Interviewer: The target is a probable cyclic pyranopterin monophosphate synthase from unclassified Euryarchaeota. Its sequence is: MARFPGGPRAMAKMVDISRKPDVSRRAVASGEILLRPATIRAIRAGRVEKGDPIRTAEVAALQAMKRVWEVLPHTHPIPITGAAAEFAVKRDRVVVTCEVSATYKTGVEMEALYGVAVALLTIWDMVKSLEKDADGQYPSTRIASVRVVAKEKGAGRRKR

The starting design, a 63-residue minibinder, is: GRRGRSAEERRAYRRAYDLQRRLSAVIAEYFAANPPRTPEQRRWRERLMQAELDDLERLAAAQ

Folding the sequences together gives this model.
Amino acid sequence: MARFPGGPRAMAKMVDISRKPDVSRRAVASGEILLRPATIRAIRAGRVEKGDPIRTAEVAALQAMKRVWEVLPHTHPIPITGAAAEFAVKRDRVVVTCEVSATYKTGVEMEALYGVAVALLTIWDMVKSLEKDADGQYPSTRIASVRVVAKEKGAGRRKR
Amino acid sequence: GRRGRSAEERRAYRRAYDLQRRLSAVIAEYFAANPPRTPEQRRWRERLMQAELDDLERLAAAQ
């Protein structure tokens, strides 16, 4: 009768994934980028040189939410089943809200958060010439309030 | 895990594949309406469209 070395639970418990059922998962994340009012006016007027920052950020976010596994070392490709990015253009900021759904063993909040982060960085990059001061600095531009707004797990599919 | 997938797992992958197709169409429509005007924008389109193809292939293989 062989005794394994008193390994940590990691070796014997790696099958934790095999014991987790796939359940409905939903996550919503949000964040904002603070911009000069003049930059906001340029966005609304379609006068950003590189193109529409909102549509571009939407596209970038949608792709990013599917590919978190490329950038976060402890994530795996998740077959997401829903993805959305919504934008609210305010007087001095753009608010981004990303929602992700999946039927899977783990939550999808990182996918939603990454969508928000990529959307906000995309907006920044596209409007940065309007945000720089004479010294090339960003005195008032900031990304803020990046957070998980909601994280939901289904009741369990075995109860059907 | 490819072989031995439950019917529920296969349905989830099919739904993910359907979403992937819809997202790829959204991205393609974006570039049709906003043709790249610079080398940087053309490279971005190439990268995104290739990633969309890679994602479709990955999801198809997982079914």
């Amino acid at each position: 009768m062989a005794r394994f070395p008193g390994g940590p639970r990691a070796m014997a418990k790696m099958v934790d994934i095999s014991r987790k059922p796939d359940v409905s998962r939903r996550a919503v994340a949000s964040g904002e980028i603070l911009l000069r009012p003049a930059t906001i006016r340029a966005i609304r007027a379609g006068r950003v040189e590189k193109g529409d920052p909102i549509r571009t950020a939407e596209v970038a976010a949608l792709q990013a939410m599917k590919r978190v596994w490329e950038v976060l070392p402890h994530t795996h490709p998740i077959p997401i089943t829903g993805a959305a990015a919504e934008f609210a253009v305010k007087r001095d900021r753009v608010v981004v809200t990303c929602e992700v759904s999946a039927t899977y063993k783990t939550g999808v909040e990182m996918e939603a958060l990454y969508g928000v982060a990529v959307a906000l960085l995309t907006i920044w990059d596209m409007v940065k010439s309007l945000e720089k001061d004479a010294d090339g600095q960003y005195p008032s531009t900031r990304i803020a309030s990046v957070r998980v707004v909601a994280k939901e797990k289904g009741a369990g599919r075995r109860k059907r | 895990g490819r072989r031995g997938r439950s019917a529920e797992e296969r349905r989830a992958y099919r739904r993910a594949y359907d979403l992937q197709r819809r997202l790829s169409a959204v991205i393609a429509e974006y570039f049709a309406a906003n043709p790249p005007r610079t080398p940087e924008q053309r490279r971005w389109r190439e990268r995104l469209m290739q990633a969309e193809l890679d994602d479709l292939e990955r999801l198809a293989a997982a079914q």

Where on the target does it sit?

Designer: Its two helices lie against the target's helical stretch from Arg55 to Arg67, and a loop and strand from Pro79 to Ala83. All the structures and binding changes here are computed, not measured.

Interviewer: Does changing the binder's leucine 23 to glutamine and isoleucine 27 to leucine gain or lose affinity?

Designer: It loses a great deal of predicted affinity. In the first helix, Leu23 rests against target Leu62 and Lys66, and Ile27 against target Val59. Polar glutamine may suit that greasy patch poorly, but the variant cannot be placed reliably.

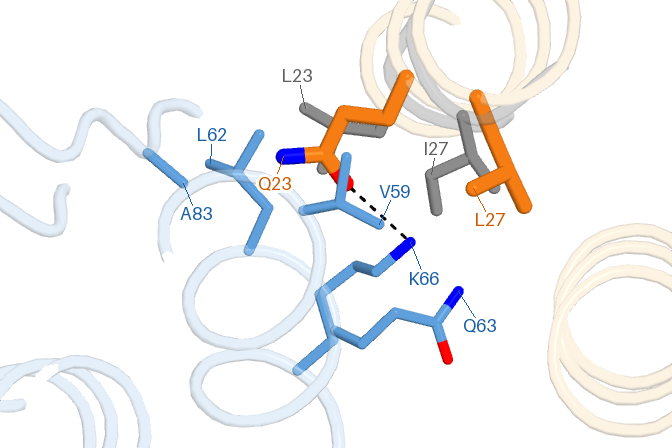
Leucine 23 to glutamine and isoleucine 27 to leucine, old side chains gray and new orange, with target Val59, Leu62 and Lys66 in blue. In every panel, a dashed line is a polar contact in that particular model; the description keeps to bonds found in a majority of the models.

Interviewer: Is glutamine 20 to tyrosine with arginine 37 to aspartate worth synthesizing for tighter binding?

Designer: No, it is predicted to bind far worse. Gln20 hydrogen-bonds to target Lys66, and the loop residue Arg37 to the backbone of target Glu49. Both bonds may be lost, though the new arrangement is uncertain.

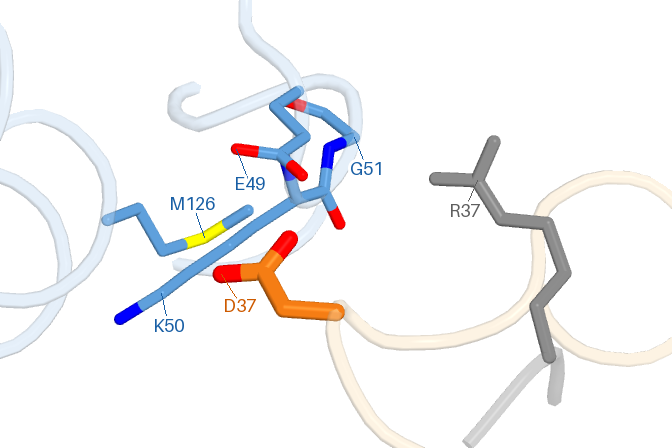
Arginine 37 to aspartate, overlaid on the earlier pose, near target Glu49 and Lys50.

Interviewer: How does isoleucine 27 to valine with threonine 38 to serine alter recognition?

Designer: Predicted recognition worsens sharply, leaving no dependable pose. Valine may be too short to reach target Val59, but the loop replacement could also matter, although Thr38 has no lasting target contact.

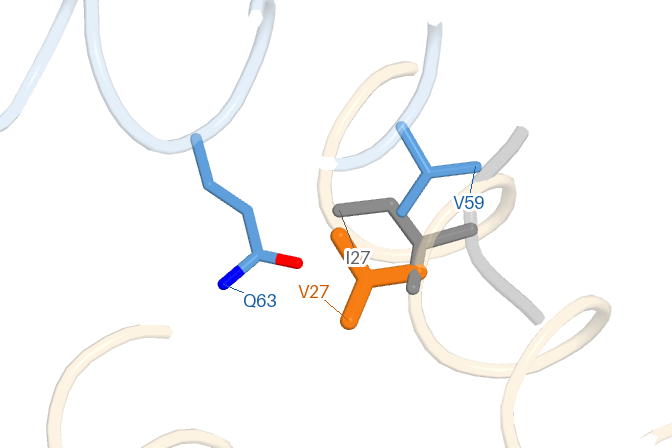
Isoleucine 27 to valine, beside target Val59 and Gln63.

Interviewer: What do leucine 23 to tyrosine and arginine 47 to lysine do to the interaction?

Designer: The modelled interaction is diminished. Arg47, in the second helix, makes no steady contact, while a ring at 23 might crowd target Leu62 and Lys66. Without a trustworthy structure, that remains an inference.

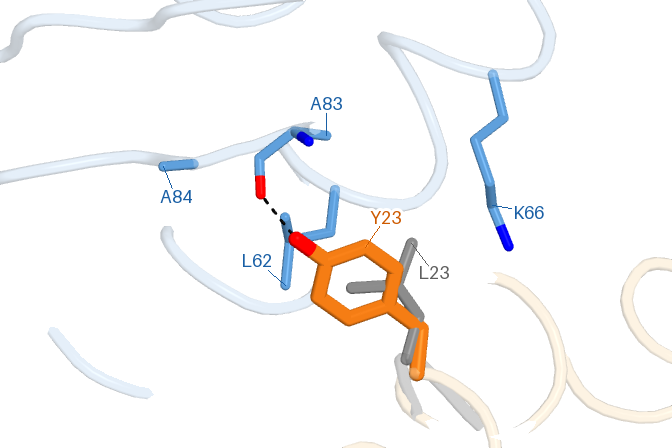
Leucine 23 to tyrosine, near target Leu62, Lys66 and Ala83.

Interviewer: Is leucine 23 to valine with alanine 51 to asparagine a downgrade from the running best?

Designer: No, a predicted upgrade, and both replacements enter the running best. In the second helix, Ala51 only leans on target Arg67; Asn51 keeps that contact and also meets target Gln63, with a hydrogen bond. Val23 merely grazes target Leu62 and Lys66. The new amide may explain the gain, but neither replacement is tested alone.

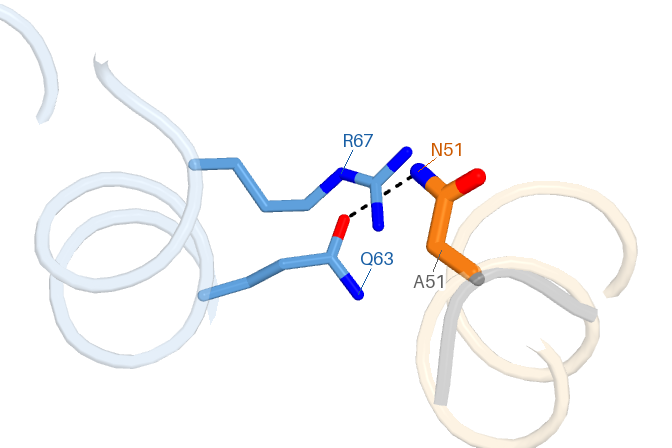
Alanine 51 to asparagine, with target Gln63 and Arg67.

Interviewer: Would leucine 19 to phenylalanine with tyrosine 30 to phenylalanine make a stronger or weaker candidate?

Designer: Neither; predicted binding is equivalent, so the running best stays. Phe19 keeps leucine's contacts with target Ile80, Thr81 and Gly82 and adds Ala83. Phe30 still covers target Arg55, Thr56 and Val59, but lacks the hydroxyl that bonds to Thr56. The effects may be small, or may cancel.

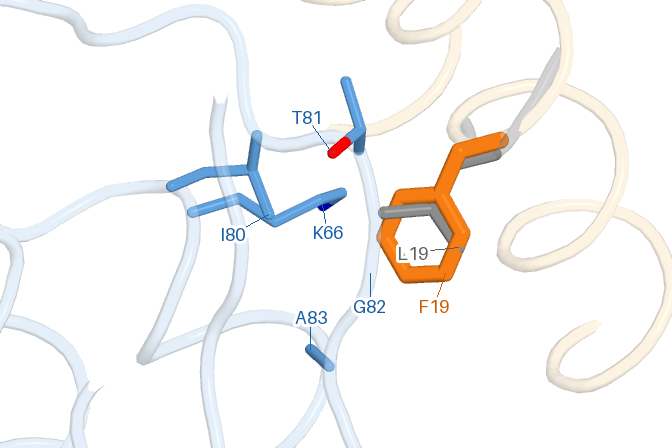
Leucine 19 to phenylalanine, beside target Ile80 through Ala83.

Interviewer: Does glutamate 8 to tyrosine with asparagine 51 to glutamate gain or lose affinity?

Designer: Computed affinity falls steeply, and no reliable pose emerges. Glu8 has no steady partner, so disturbing Asn51's fit against target Gln63 and Arg67 seems the likelier cause.

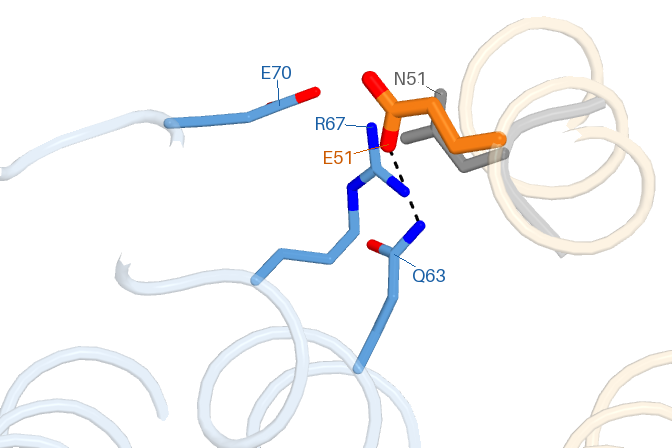
Asparagine 51 to glutamate, near target Gln63, Arg67 and Glu70.

Interviewer: Is glutamate 9 to lysine with leucine 19 to methionine worth making?

Designer: No, it is expected to bind worse. Lys9 removes a like-charge pairing with target Asp22, yet hardly reaches it. Met19 retains target Ile80 and Thr81 but loses Gly82, so branched leucine may fit that surface better.

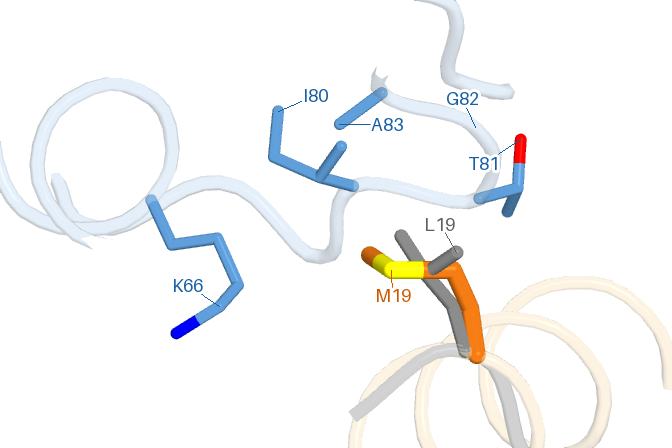
Leucine 19 to methionine, with target Ile80, Thr81 and Gly82.

Interviewer: How does recognition respond to glutamate 8 to alanine with asparagine 51 to arginine?

Designer: It worsens greatly in the prediction. Position 8 stays unengaged. Arg51 gains a salt bridge to target Glu70, but loses the hydrogen bond to target Gln63 and brings positive charge near target Arg67. Tyr30 also loses its packing against target Thr56. These costs apparently outweigh new contacts with target Val59 and Lys50.

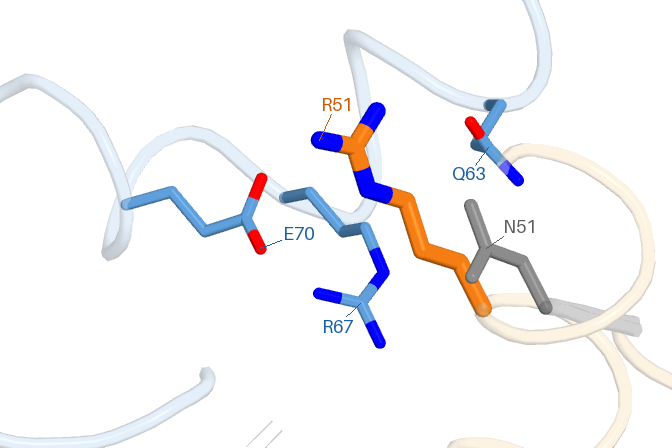
Asparagine 51 to arginine, among target Gln63, Arg67 and Glu70.

Interviewer: How do glutamate 9 to aspartate and tyrosine 30 to methionine alter the interaction?

Designer: The predicted interaction is much diminished, with no convincing placement. Aspartate keeps the charge at 9, whereas methionine gives up the ring and hydroxyl that engage target Arg55, Thr56 and Val59, plausibly the greater loss.

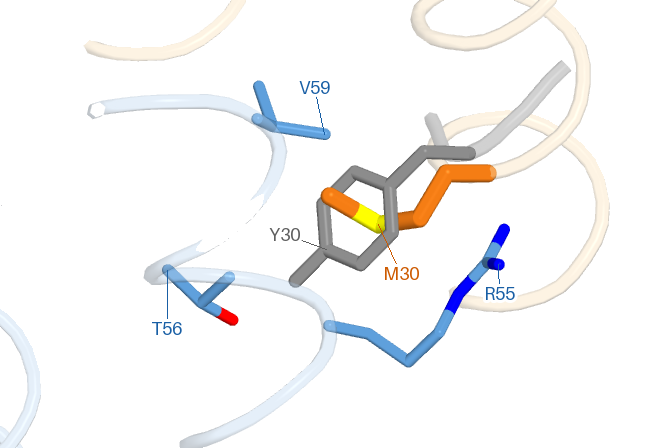
Tyrosine 30 to methionine, beside target Arg55, Thr56 and Val59.

Interviewer: Should leucine 19 to glutamine with leucine 48 to phenylalanine count as a downgrade?

Designer: Yes, a large predicted one. Glutamine puts a polar group where Leu19 covers target Ile80 through Gly82. Phenylalanine might crowd target Gln63, which Leu48 touches and hydrogen-bonds through backbone. The pose is too uncertain to separate these explanations.

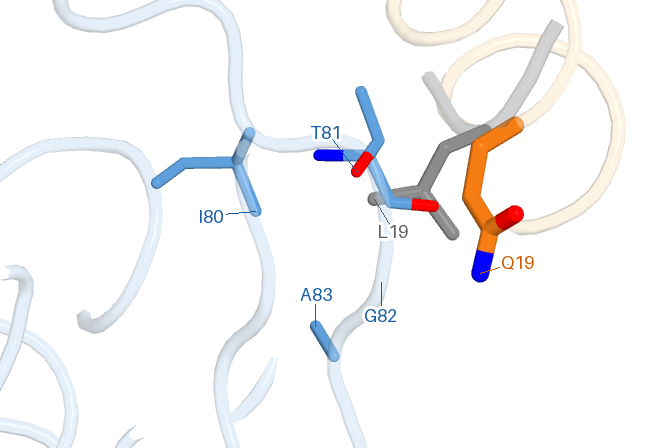
Leucine 19 to glutamine, overlaid on the earlier pose, near target Ile80 through Ala83.

Interviewer: Is alanine 12 to histidine with asparagine 51 to glutamate a stronger or weaker candidate?

Designer: Far weaker, as modelled. Yet His12 keeps target Thr103 and adds Pro79, while Glu51 hydrogen-bonds to target Gln63 and forms a salt bridge with Arg67. Elsewhere, Leu48 loses its backbone bond to target Gln63, and binder Arg58 leaves target Pro77. The contacts don't readily explain so large a drop.

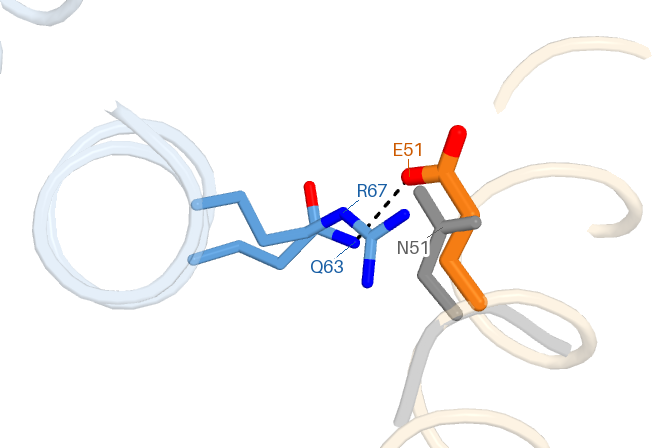
Asparagine 51 to glutamate, with target Gln63 and Arg67.

Interviewer: Does glutamine 20 to asparagine with valine 23 to leucine gain or lose affinity?

Designer: Neither; predicted affinity is about unchanged, and the pair is not kept. Asn20 still hydrogen-bonds to target Lys66. Leu23 restores fuller contact with target Leu62 and Lys66, perhaps offset by Ile27 leaving target Val59.

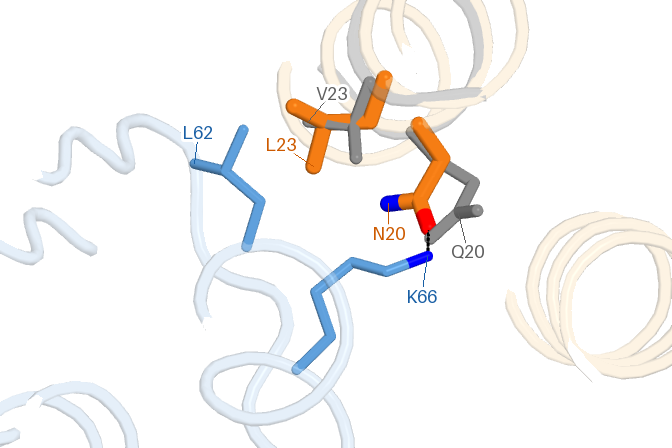
Valine 23 to leucine and glutamine 20 to asparagine, beside target Leu62 and Lys66.

Interviewer: Would glutamate 9 to tyrosine with asparagine 51 to aspartate merit synthesis?

Designer: No, expected binding is far worse, with no settled pose. Aspartate resembles asparagine in shape, but is charged and cannot donate a side-chain hydrogen bond to target Gln63. That may matter, as may a bulky Tyr9 near target Asp22.

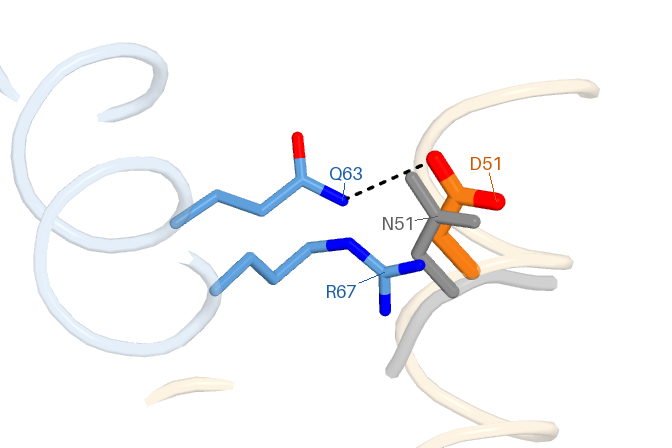
Asparagine 51 to aspartate, near target Gln63 and Arg67.

Interviewer: What happens to recognition with tyrosine 13 to methionine and asparagine 51 to tyrosine?

Designer: Modelled recognition worsens. Met13 preserves the contact with target Pro79. Tyr51 lies against target Gln63 and Arg67, but both its position and Leu48 lose their hydrogen bonds to Gln63, a plausible cause. Binder Gln20 and Arg58 lose packing too.

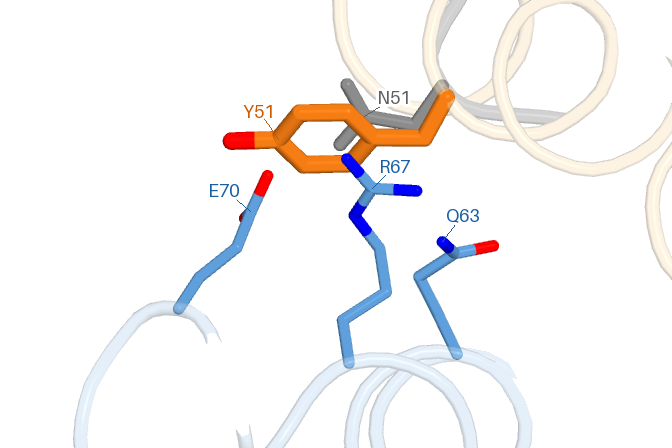
Asparagine 51 to tyrosine, with target Gln63, Arg67 and Glu70.

Interviewer: How is the interaction affected by glutamate 9 to arginine with glutamate 52 to leucine?

Designer: It is predicted to be greatly diminished, and the pose is unresolved. Glu52 hydrogen-bonds to target Gln63 and forms a salt bridge with Lys66. Leucine can do neither, which probably outweighs any benefit from Arg9 near target Asp22.

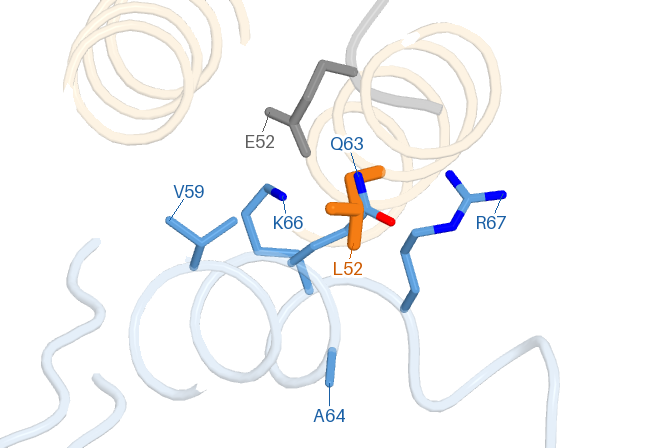
Glutamate 52 to leucine, overlaid on the earlier pose, near target Gln63, Lys66 and Arg67.

Interviewer: Is glutamate 9 to aspartate with arginine 37 to glycine a downgrade?

Designer: No, essentially a lateral move in predicted binding, so the running best stands. Asp9 remains near the like charge of target Asp22. Gly37 drops the bond to target Glu49, while Val23 settles against target Leu62. That loop bond appears dispensable here.

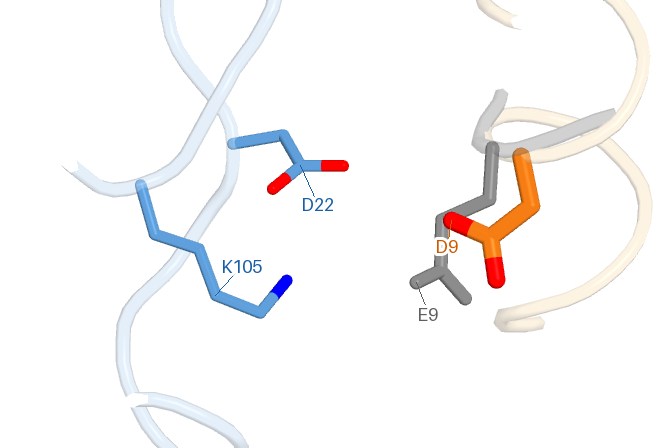
Glutamate 9 to aspartate, with target Asp22 and Lys105.

Interviewer: Would leucine 19 to threonine with aspartate 55 to glutamine be stronger or weaker?

Designer: Much weaker, the prediction suggests, with no secure placement. Threonine offers target Ile80 through Gly82 less nonpolar surface, and neutral glutamine cannot keep binder Asp55's salt bridges to target Lys66 and Arg67. Either could be responsible.

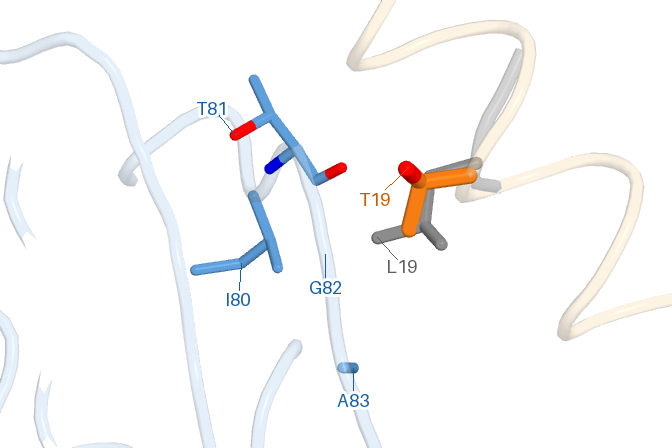
Leucine 19 to threonine, beside target Ile80 through Ala83.

Interviewer: Does alanine 12 to threonine with glutamine 20 to serine gain or lose affinity?

Designer: It gains predicted affinity and becomes the running best. Position 12 shifts from target Thr103 to Pro79, whose ring may suit threonine's methyl group. The smaller Ser20 stops packing against target Lys66 but keeps the hydrogen bond. Val23 gains contact with target Leu62, and binder Arg15 loses a hydrogen bond to target Thr103. Neither replacement can be credited alone.

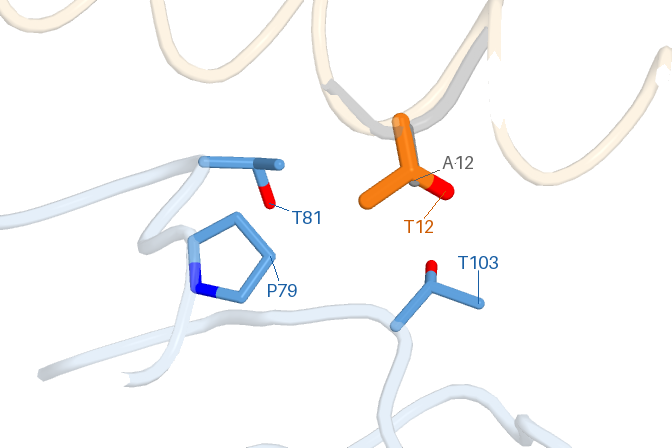
Alanine 12 to threonine, near target Pro79, Thr81 and Thr103.

Interviewer: Which design is best overall?

Designer: That one, with far better predicted binding than the start. It carries alanine 12 to threonine, glutamine 20 to serine, leucine 23 to valine and alanine 51 to asparagine. Its sequence is: GRRGRSAEERRTYRRAYDLSRRVSAVIAEYFAANPPRTPEQRRWRERLMQNELDDLERLAAAQ

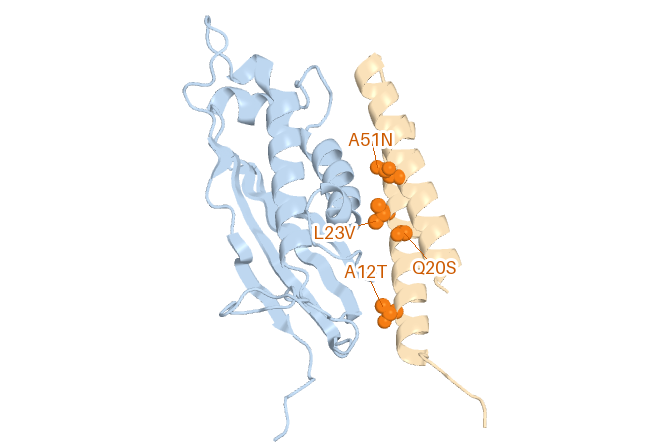
The final complex, target pale blue and binder pale orange, with side chains that differ from the start as orange spheres.

Interviewer: What does this target want from a binder?

Designer: Along the first helix, the predictions favor mostly nonpolar packing. Thr12, Tyr13 and Ala16 meet target Pro79, and leucine or possibly phenylalanine at 19 covers target Ile80 through Gly82. Valine or leucine at 23 faces target Leu62, Ile27 meets target Val59, and an aromatic ring at 30 joins binder Trp44 over target Thr56 and Val59.

Around target Gln63, Lys66 and Arg67, they favor polar partners: a hydrogen-bonding residue such as serine at 20, neutral asparagine at 51, and acids at 52 and 55, with Leu48 alongside.

Because the replacements come in pairs, individual blame is tentative. Still, the predictions argue against charged or aromatic residues at 51, polar ones at 19, glutamine or tyrosine at 23, altering Ile27, and removing the ring at 30 or the charges at 52 and 55.